# An antibody Fv at the surface of PilW

The starting design is an antibody Fv that sits across several strands and neighbouring loops of the competence protein PilW from Thermus.

Target sequence: MAEKGLRLSGTLLGPVSVAILESKEGYLVVPAGSPIPGTEAVVRQVEEGSVTLALKEETLNLSLVQAGGGQ

Starting design: VH: QVQLVQSGAEVKKPGASVKVSCKASGYTFTDSYMHWVRQAPGQGLEWMGYIAPGYGYTNYHQNFKDRVTMTRDTSISTAYMELSRLRSDDTAVYYCARLDAWIKKENGLDPWGQGTTVTVSS VL: DIVMSQSPSSLSASVGDRVTITCKSSQSFRYSRRPDILFAWYQQKPGKSPKLLIYWASKRASGVPDRFSGSGSGTDFTLTISSLQPEDFATYYCQQKLAQVTFGQGTKLEIK

Co-folded model of the target and the binder:
Amino acid sequence: MAEKGLRLSGTLLGPVSVAILESKEGYLVVPAGSPIPGTEAVVRQVEEGSVTLALKEETLNLSLVQAGGGQ
Amino acid sequence: QVQLVQSGAEVKKPGASVKVSCKASGYTFTDSYMHWVRQAPGQGLEWMGYIAPGYGYTNYHQNFKDRVTMTRDTSISTAYMELSRLRSDDTAVYYCARLDAWIKKENGLDPWGQGTTVTVSS
Amino acid sequence: DIVMSQSPSSLSASVGDRVTITCKSSQSFRYSRRPDILFAWYQQKPGKSPKLLIYWASKRASGVPDRFSGSGSGTDFTLTISSLQPEDFATYYCQQKLAQVTFGQGTKLEIK
């Protein structure tokens, strides 16, 4: 997980919420509940500007740290 | 050469099921998602869902989720879409199309299969 | 539900014309730094499979002539053909990928 250098690039809330993840390999658009390609992690919860990932029995929270105008 | 080759045309009665295959070649099958899109005569493109072949994870459009099943056989690099309880308005050309899981260089639905015509008539 | 609204639904034009097709997403992008990576344009000729034309809102796919260009930000995206050629008469679709994929309803470009 950490080896991929994943960062949160965006969140979009809706009937099925989506996290946009970024690494040096590019971007991933991952719905809540979806596994993250190339990892054992699953997107557990997506909120405005943050995402919770589950890896085995651990959780990891990512926040949109570099968001421009904020809200 | 990346190619997606679909099974041949089908004629079905209302209430039946159809299973369309899509055989991939020229890339590592488990590195990409396989999307299914249909197009009724004279109509636009309608996205049905995708399968991630490496995980078997599926994501279906709400309009199809109770009637569609997407599967794959990684040993022969083939994806399948099965639509049950067919109605006349399911008459369409059904396409498979590849999309890389990672959005990096050229990233969109490419290539597309040649399409499979499914006709549902009483 | 996400809606991709294309305009116009159909268009008549002559060879050599400059053509503009627009697409608007109903999705808000307040919490996204790169909404452009979610957008693509497709060309479809009668009896053929769709063909990827533009990805990341503005990047041309391999083999696409440079008379095709895409632009846009936020929710509004534009496909432009700078000098229309006979082979460009087709139907064009915008597409957005989020949790699911949504296509615009299409724009049929016909010869005047």
């Amino acid at each position: 997980m950490a080896e991929k250098g994943l960062r949160l690039s965006g969140t979009l809330l809706g009937p099925v919420s989506v996290a946009i993840l970024e690494s040096k390999e590019g971007y991933l658009v991952v719905p809540a509940g979806s596994p993250i390609p190339g990892t054992e992690a699953v997107v557990r919860q997506v909120e405005e500007g943050s995402v919770t990932l589950a890896l085995k029995e651990e959780t990891l929270n990512l926040s949109l740290v570099q968001a421009g105008g904020g809200q | 050469q990346v190619q997606l080759v679909q099974s041949g045309a089908e004629v079905k009665k209302p209430g039946a099921s159809v299973k369309v295959s899509c055989k991939a070649s020229g890339y590592t099958f488990t590195d990409s998602y396989m999307h299914w899109v249909r197009q009724a005569p004279g109509q636009g493109l309608e996205w049905m869902g995708y399968i991630a072949p490496g995980y078997g994870y599926t994501n279906y459009h709400q309009n199809f989720k109770d009637r569609v099943t997407m599967t794959r056989d990684t040993s022969i690099s083939t994806a399948y879409m099965e639509l049950s309880r067919l109605r006349s308005d399911d008459t369409a050309v059904y396409y498979c199309a590849r999309l890389d899981a990672w959005i990096k260089k050229e990233n969109g639905l490419d290539p597309w299969g040649q399409g499979t015509t499914v006709t549902v008539s009483s | 539900d996400i809606v991709m609204s294309q305009s116009p639904s159909s268009l008549s034009a002559s060879v050599g014309d400059r053509v503009t097709i627009t697409c608007k997403s109903s999705q808000s992008f307040r919490y996204s730094r790169r909404p452009d990576i979610l957008f693509a344009w497709y060309q479809q000729k009668p009896g053929k499979s769709p063909k990827l034309l533009i990805y990341w809102a503005s990047k041309r796919a391999s083999g696409v002539p440079d008379r095709f260009s895409g632009s846009g930000s936020g929710t509004d995206f534009t496909l432009t053909i700078s000098s229309l050629q006979p082979e460009d008469f087709a139907t064009y679709y915008c597409q957005q990928k989020l949790a699911q994929v949504t296509f615009g309803q299409g724009t049929k470009l016909e010869i005047k």

All structures and outcomes here are computed predictions, and none is an experimental measurement. Numbering runs sequentially along each chain, without an antibody scheme. Binder residues carry VH or VL, and all others belong to the target.

VH Tyr33, VH Tyr55, VH Tyr57 and VH Ala101 gather around the target loop containing Pro35 and Pro37, while VH Trp102 lies along the stretch from Ser23 to Leu28. CDR-L1 makes backbone hydrogen bonds with Ser9 and Thr11, and both chains meet at Tyr27. Each variant is built on the best design so far, the template, and compared with it.

## Around Tyr27 and Pro31 of the target

What does VL p.Ile37Asp do in CDR-L1? Its predicted effect is strongly negative. The isoleucine rests against Tyr27, whereas the variant cannot be placed reliably on the target. A charged carboxylate is probably a poor substitute for a hydrocarbon beside that ring.

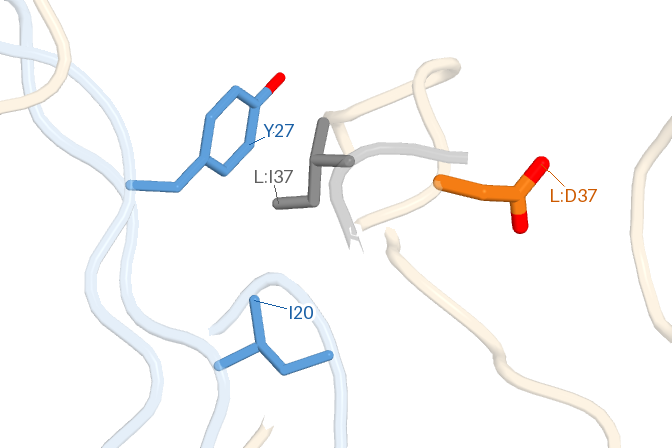
VL p.Ile37Asp overlaid on the template's pose, with the old side chain gray, the new one orange, and target Ile20 and Tyr27 blue. These views use one predicted model apiece and draw its polar contacts as dashes; a bond that most other predictions lack is treated as absent in the text.

How does a larger ring in CDR-H2, VH p.Tyr50Trp, fare? The predicted effect is again strongly negative. The tyrosine only grazes Pro31, and with tryptophan the complex has no dependable arrangement. The bigger ring may crowd its surroundings, but that light contact does not explain so large a loss.

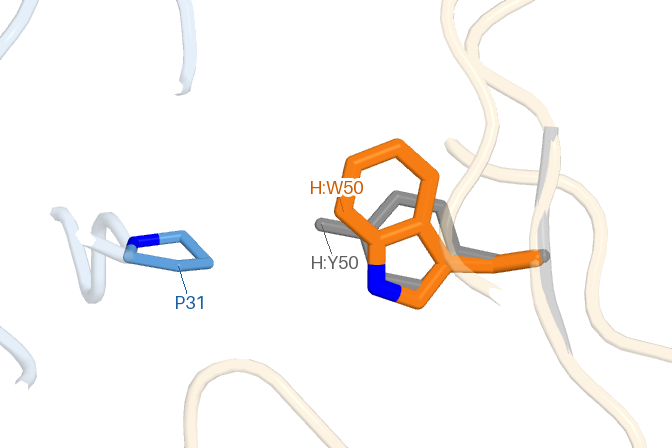
VH p.Tyr50Trp overlaid on the template's pose, beside target Pro31.

## The VL loops

What follows from shortening a CDR-L3 side chain with VL p.Leu98Ala? The predicted effect is neutral, and the template stays. Leucine sits against Leu12, while alanine just brushes Leu12, Val18 and Val29, and VL Tyr31 gains contact with Leu64. The leucine's bulk appears dispensable.

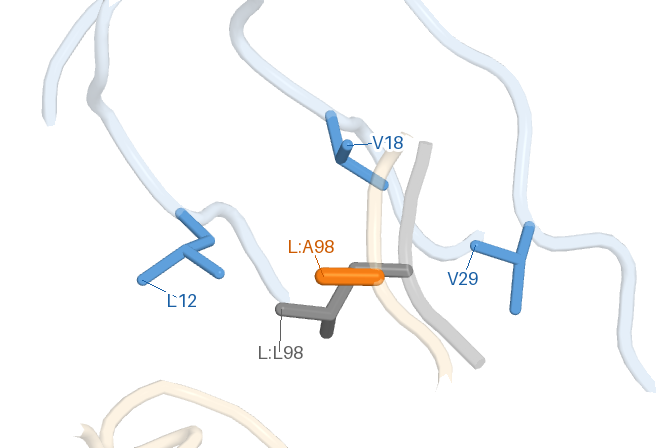
VL p.Leu98Ala with target Leu12, Val18 and Val29.

Does VL p.Arg30His in CDR-L1 make a difference? It comes out neutral in the prediction. Arginine reaches Gln71 at the target's very end, and histidine holds no lasting contact. Chain ends are often mobile, which may make this contact cheap to lose.

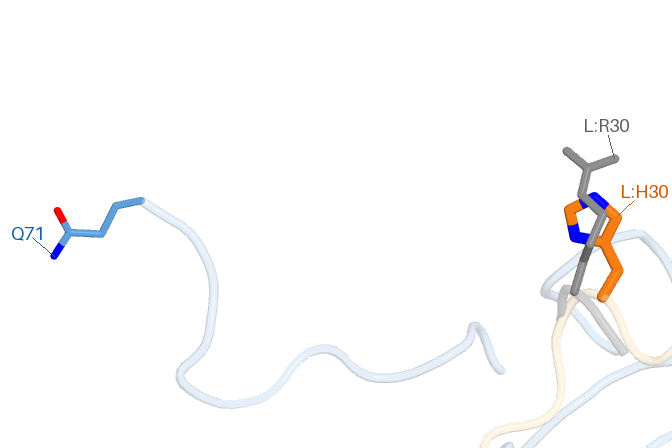
VL p.Arg30His with target Gln71.

What about adding a methyl group nearby, with VL p.Ser32Thr? The predicted effect is positive, and this variant becomes the template. Serine lightly touches Ser9, Gly10, Leu12 and Ile20, and threonine extends that light touch to Thr11. Farther away, VH Lys104 gains a salt bridge with Glu25. Threonine favors extended backbones and may steady the loop against the target strand, though the local contacts hardly change.

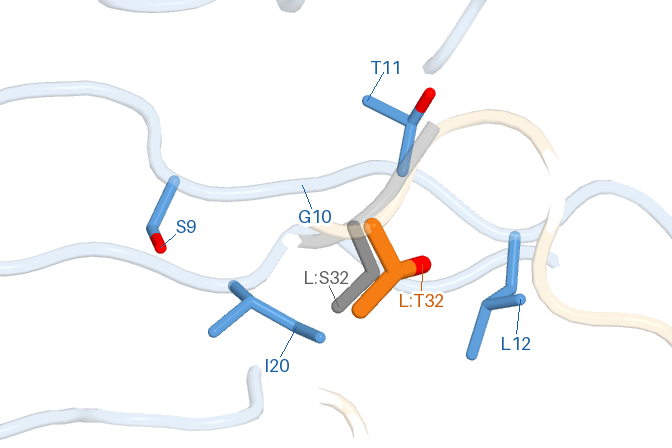
VL p.Ser32Thr with target Ser9, Gly10, Thr11, Leu12 and Ile20.

## CDR-H3 and the surrounding loops

How does CDR-H3 respond to VH p.Ile103Ala? Here too the predicted effect is positive, so the mutation joins VL p.Ser32Thr in the template. Alanine gives up side-chain contact with Tyr27 but keeps the backbone hydrogen bond to it. VH Trp102 gains contact with Leu21 and a hydrogen bond to the Pro37 backbone, and VH Tyr33 reaches Leu28, although VL Leu98 loosens from Leu12. Removing bulk may let the neighbouring tryptophan settle better.

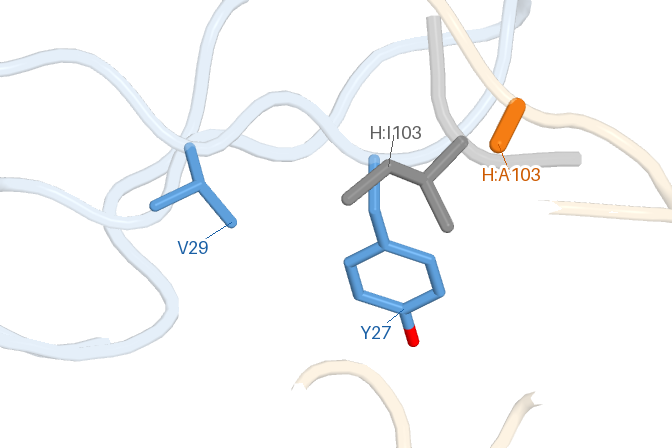
VH p.Ile103Ala with target Tyr27 and Val29.

What happens when VH p.Tyr55Glu puts an acid in CDR-H2? The predicted effect is neutral. Glutamate keeps the tyrosine's contact with Pro35 but loses its hydrogen bond to the Thr39 backbone, suggesting that this bond contributes little.

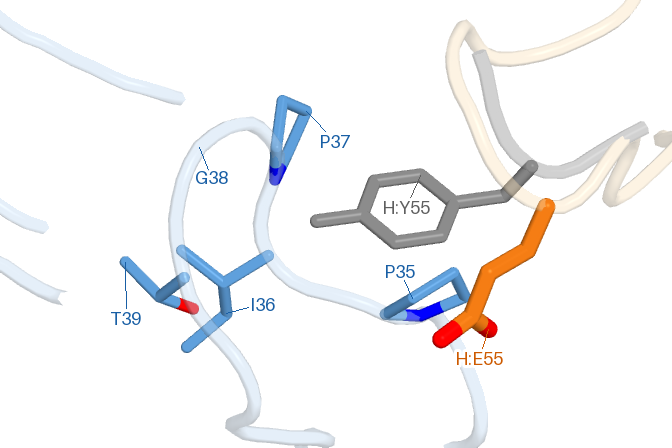
VH p.Tyr55Glu with the target loop from Pro35 to Thr39.

How does VL p.Leu98Ala behave on the current template? Once more, its predicted effect is neutral. Both side chains only skim Leu12, Val18 and Val29, so there seems little to lose locally. VH Trp102 drops its Leu21 contact without evident cost.

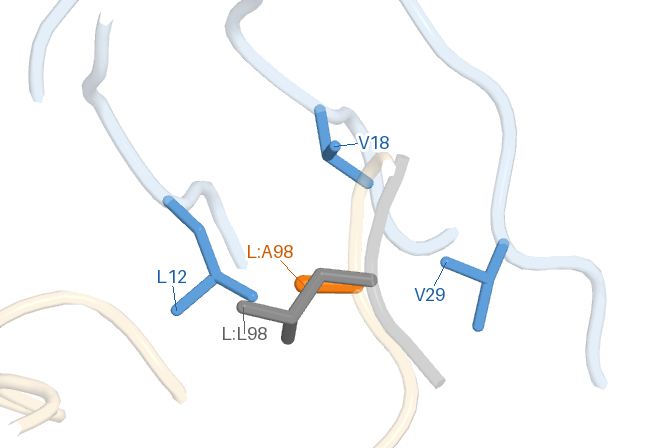
VL p.Leu98Ala beside target Leu12, Val18 and Val29.

What comes of exchanging charge for an aromatic ring in CDR-L1, with VL p.Arg33Trp? The predicted effect is strongly negative. Tryptophan keeps the arginine's hydrogen bonds to the Ser9 and Val65 backbones and its contacts with Ser9 and Leu64, and it spreads over Val65, Gln66 and Ala67. VL Ile37 and VL Ala99 also gain contacts. Across the interface, however, VH Trp102 loses Leu21 and Tyr27, and VH Tyr33 loses Leu28. Accommodating the ring may shift the Fv at the expense of more valuable VH contacts.

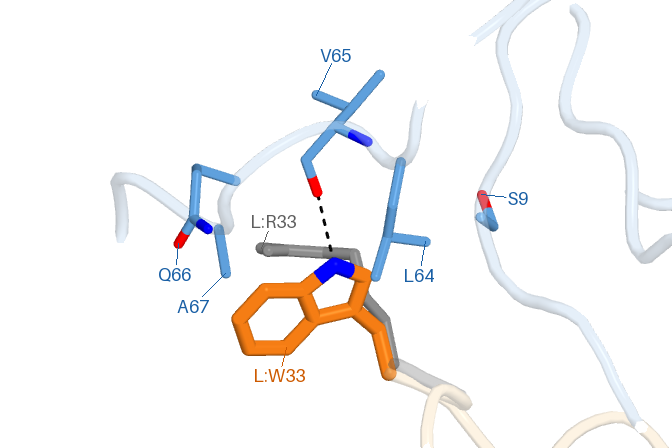
VL p.Arg33Trp with target Ser9 and Leu64 through Ala67.

And a smaller ring in CDR-H3, VH p.Trp102His? This has a negative predicted effect. Tryptophan nestles among Leu6, Leu21, Ser23 and Glu25 through Leu28 and bonds to the Pro37 backbone, while histidine makes no persistent contact. The next residues in CDR-H3 pick up contacts with Ser23 and Glu25, but VH Tyr33 loses Leu28 and VH Tyr55 loses its bond to Thr39. Histidine is probably too small and polar for this partly hydrophobic site.

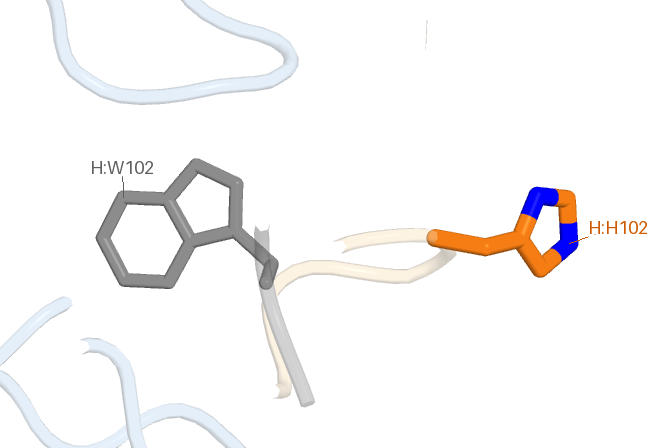
VH p.Trp102His with the old binder overlaid on the new pose and no target residue near enough to draw.

How does a positive charge in CDR-H2, VH p.Tyr55Lys, compare? The predicted effect is neutral. Lysine trades the tyrosine's firm Pro35 contact and Thr39 hydrogen bond for glancing contacts with Pro35, Thr39 and Glu40. Tolerance of either charge suggests a position largely open to solvent.

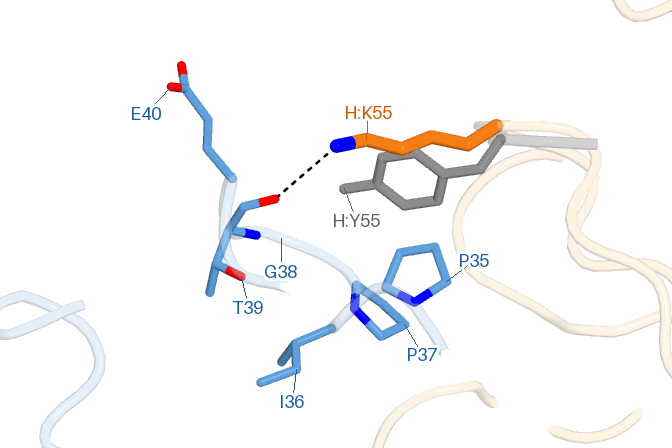
VH p.Tyr55Lys with target Pro35 through Glu40.

What does VH p.Lys104Tyr do in CDR-H3? Its predicted effect is negative. Tyrosine still lies against Glu25 and adds a backbone hydrogen bond with it, but the salt bridge disappears, and VH Trp102 loses Leu21. The charge pair seems worth more than its replacement.

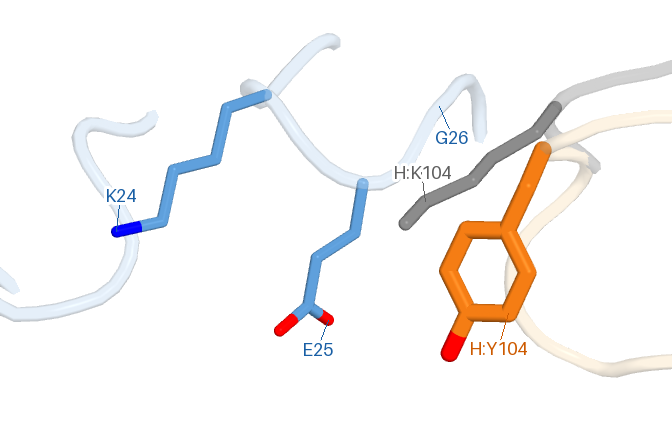
VH p.Lys104Tyr with target Lys24, Glu25 and Gly26.

Does a small polar residue in CDR-L3, VL p.Leu98Thr, change anything? The prediction shows a neutral effect. Threonine settles against Leu12, which the template's leucine only grazes. Since leucine, alanine and threonine fare alike, this contact appears to matter little.

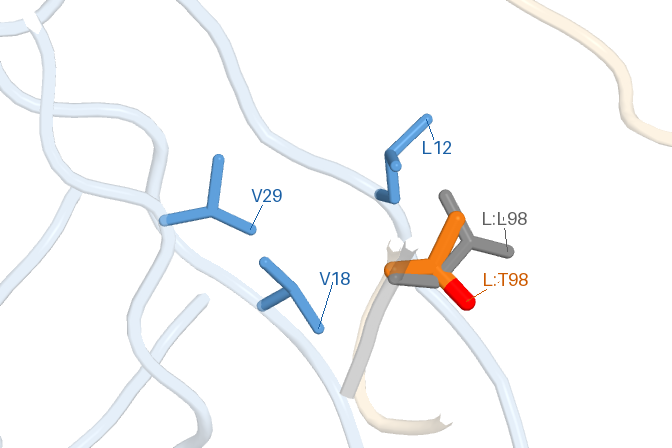
VL p.Leu98Thr with target Leu12, Val18 and Val29.

## CDR-H2 and the proline-rich loop

What if VH p.Tyr55Phe removes just a hydroxyl? The predicted effect is neutral. Phenylalanine loses the Thr39 hydrogen bond and lies against Pro37 as well as Pro35. As with glutamate and lysine, the bond looks optional.

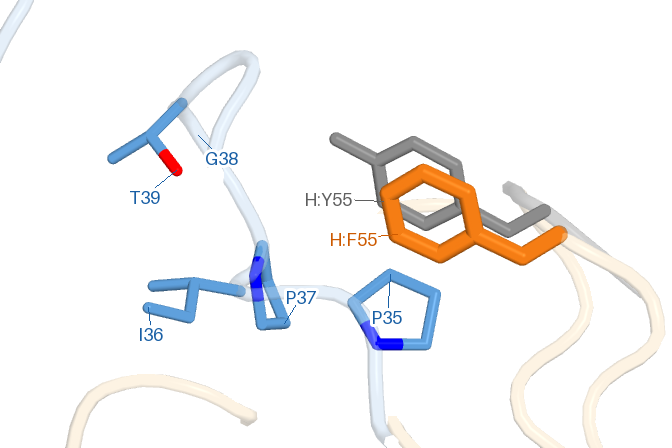
VH p.Tyr55Phe with target Pro35 through Thr39.

How does a longer side chain, VH p.Ala52Leu, fare? The predicted effect is strongly positive, and the mutation enters the template. Alanine has no consistent contact with the target, whereas leucine reaches Pro37. Covering the nonpolar proline ring plausibly outweighs the side-chain contact that VL Arg33 loses with Ser9.

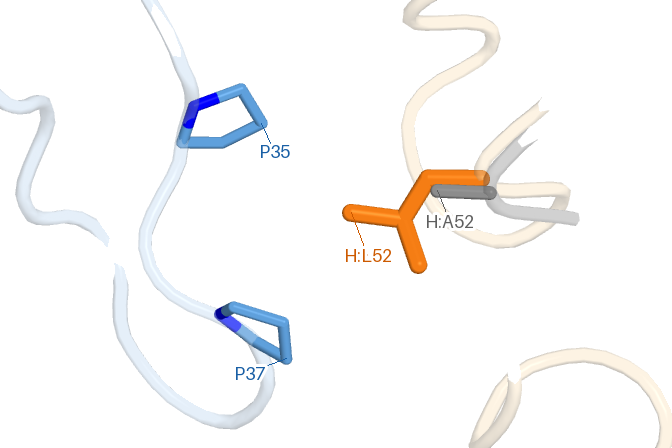
VH p.Ala52Leu with target Pro35 and Pro37.

What does leucine do farther along the loop, in VH p.Tyr57Leu? Here the predicted effect is negative. Tyrosine spans Gly33, Ser34 and Pro35, but leucine retains only Pro35. VH Leu52 also loses Pro37 and VH Tyr55 loses its bond to the Gly38 backbone, although VH Lys104 lies closer against Glu25. A flat ring may help seat the whole loop.

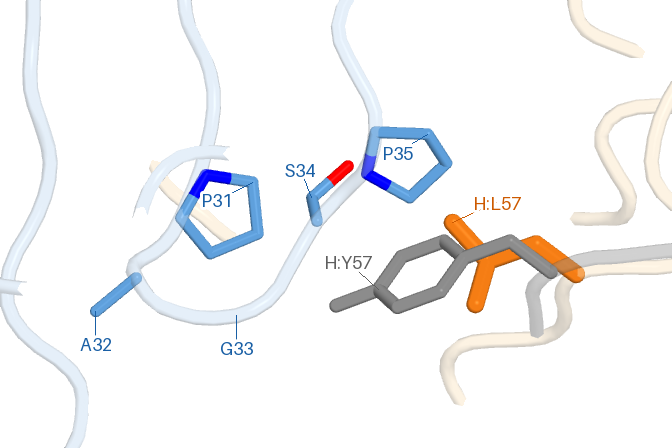
VH p.Tyr57Leu with target Pro31 through Pro35.

And VH p.Tyr57Phe at the same position? Its predicted effect is neutral, leaving the template unchanged. Phenylalanine keeps Gly33, Ser34 and Pro35 and adds Pro31. Elsewhere, VH Lys104 gains contact with Glu25 and VL Arg33 forms a salt bridge with Glu22. Set beside the leucine variant, this suggests that the ring matters more than the hydroxyl.

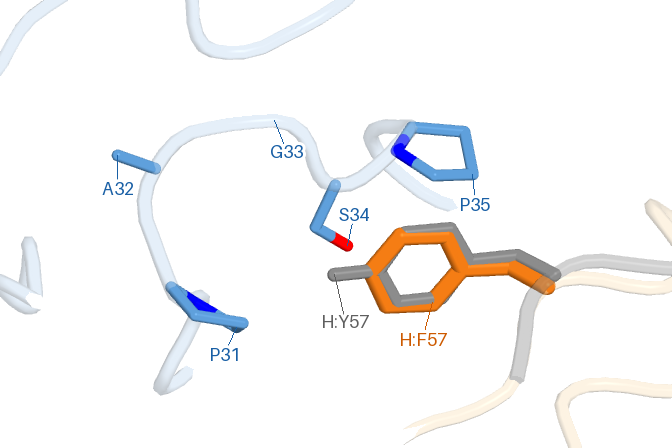
VH p.Tyr57Phe with target Pro31 through Pro35.

## The whole interface

The best design overall combines VL p.Ser32Thr + VH p.Ile103Ala + VH p.Ala52Leu. Relative to the start, the predicted effect is strongly positive, and the interface is modelled with confidence.

Final design: VH: QVQLVQSGAEVKKPGASVKVSCKASGYTFTDSYMHWVRQAPGQGLEWMGYILPGYGYTNYHQNFKDRVTMTRDTSISTAYMELSRLRSDDTAVYYCARLDAWAKKENGLDPWGQGTTVTVSS VL: DIVMSQSPSSLSASVGDRVTITCKSSQSFRYTRRPDILFAWYQQKPGKSPKLLIYWASKRASGVPDRFSGSGSGTDFTLTISSLQPEDFATYYCQQKLAQVTFGQGTKLEIK

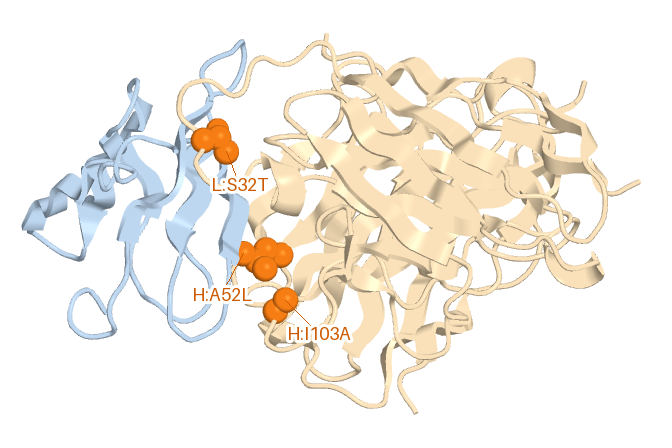
The final complex, with the target pale blue, the binder pale orange and the side chains that differ from the start as orange spheres.

Against this target, the predictions favor a large aromatic anchor at VH Trp102, a small neighbour at VH Ala103, and a positive charge at VH Lys104 facing Glu25. Along the proline-rich loop, they favor a hydrophobic side chain long enough to reach Pro37, as at VH Leu52, and tyrosine or phenylalanine at VH position 57. In CDR-L1, they favor VL Thr32 beside the backbone pairing with Ser9 and Thr11, and nonpolar VL Ile37 against Tyr27. VH position 55 and VL positions 30 and 98 accept every substitution tried.

The predictions argue against aspartate at VL position 37, tryptophan at VH position 50 or VL position 33, and giving up the VH Trp102 anchor, the VH Tyr57 ring or the VH Lys104 charge. Extra bulk is expected to help where it reaches the target while leaving those central contacts in place.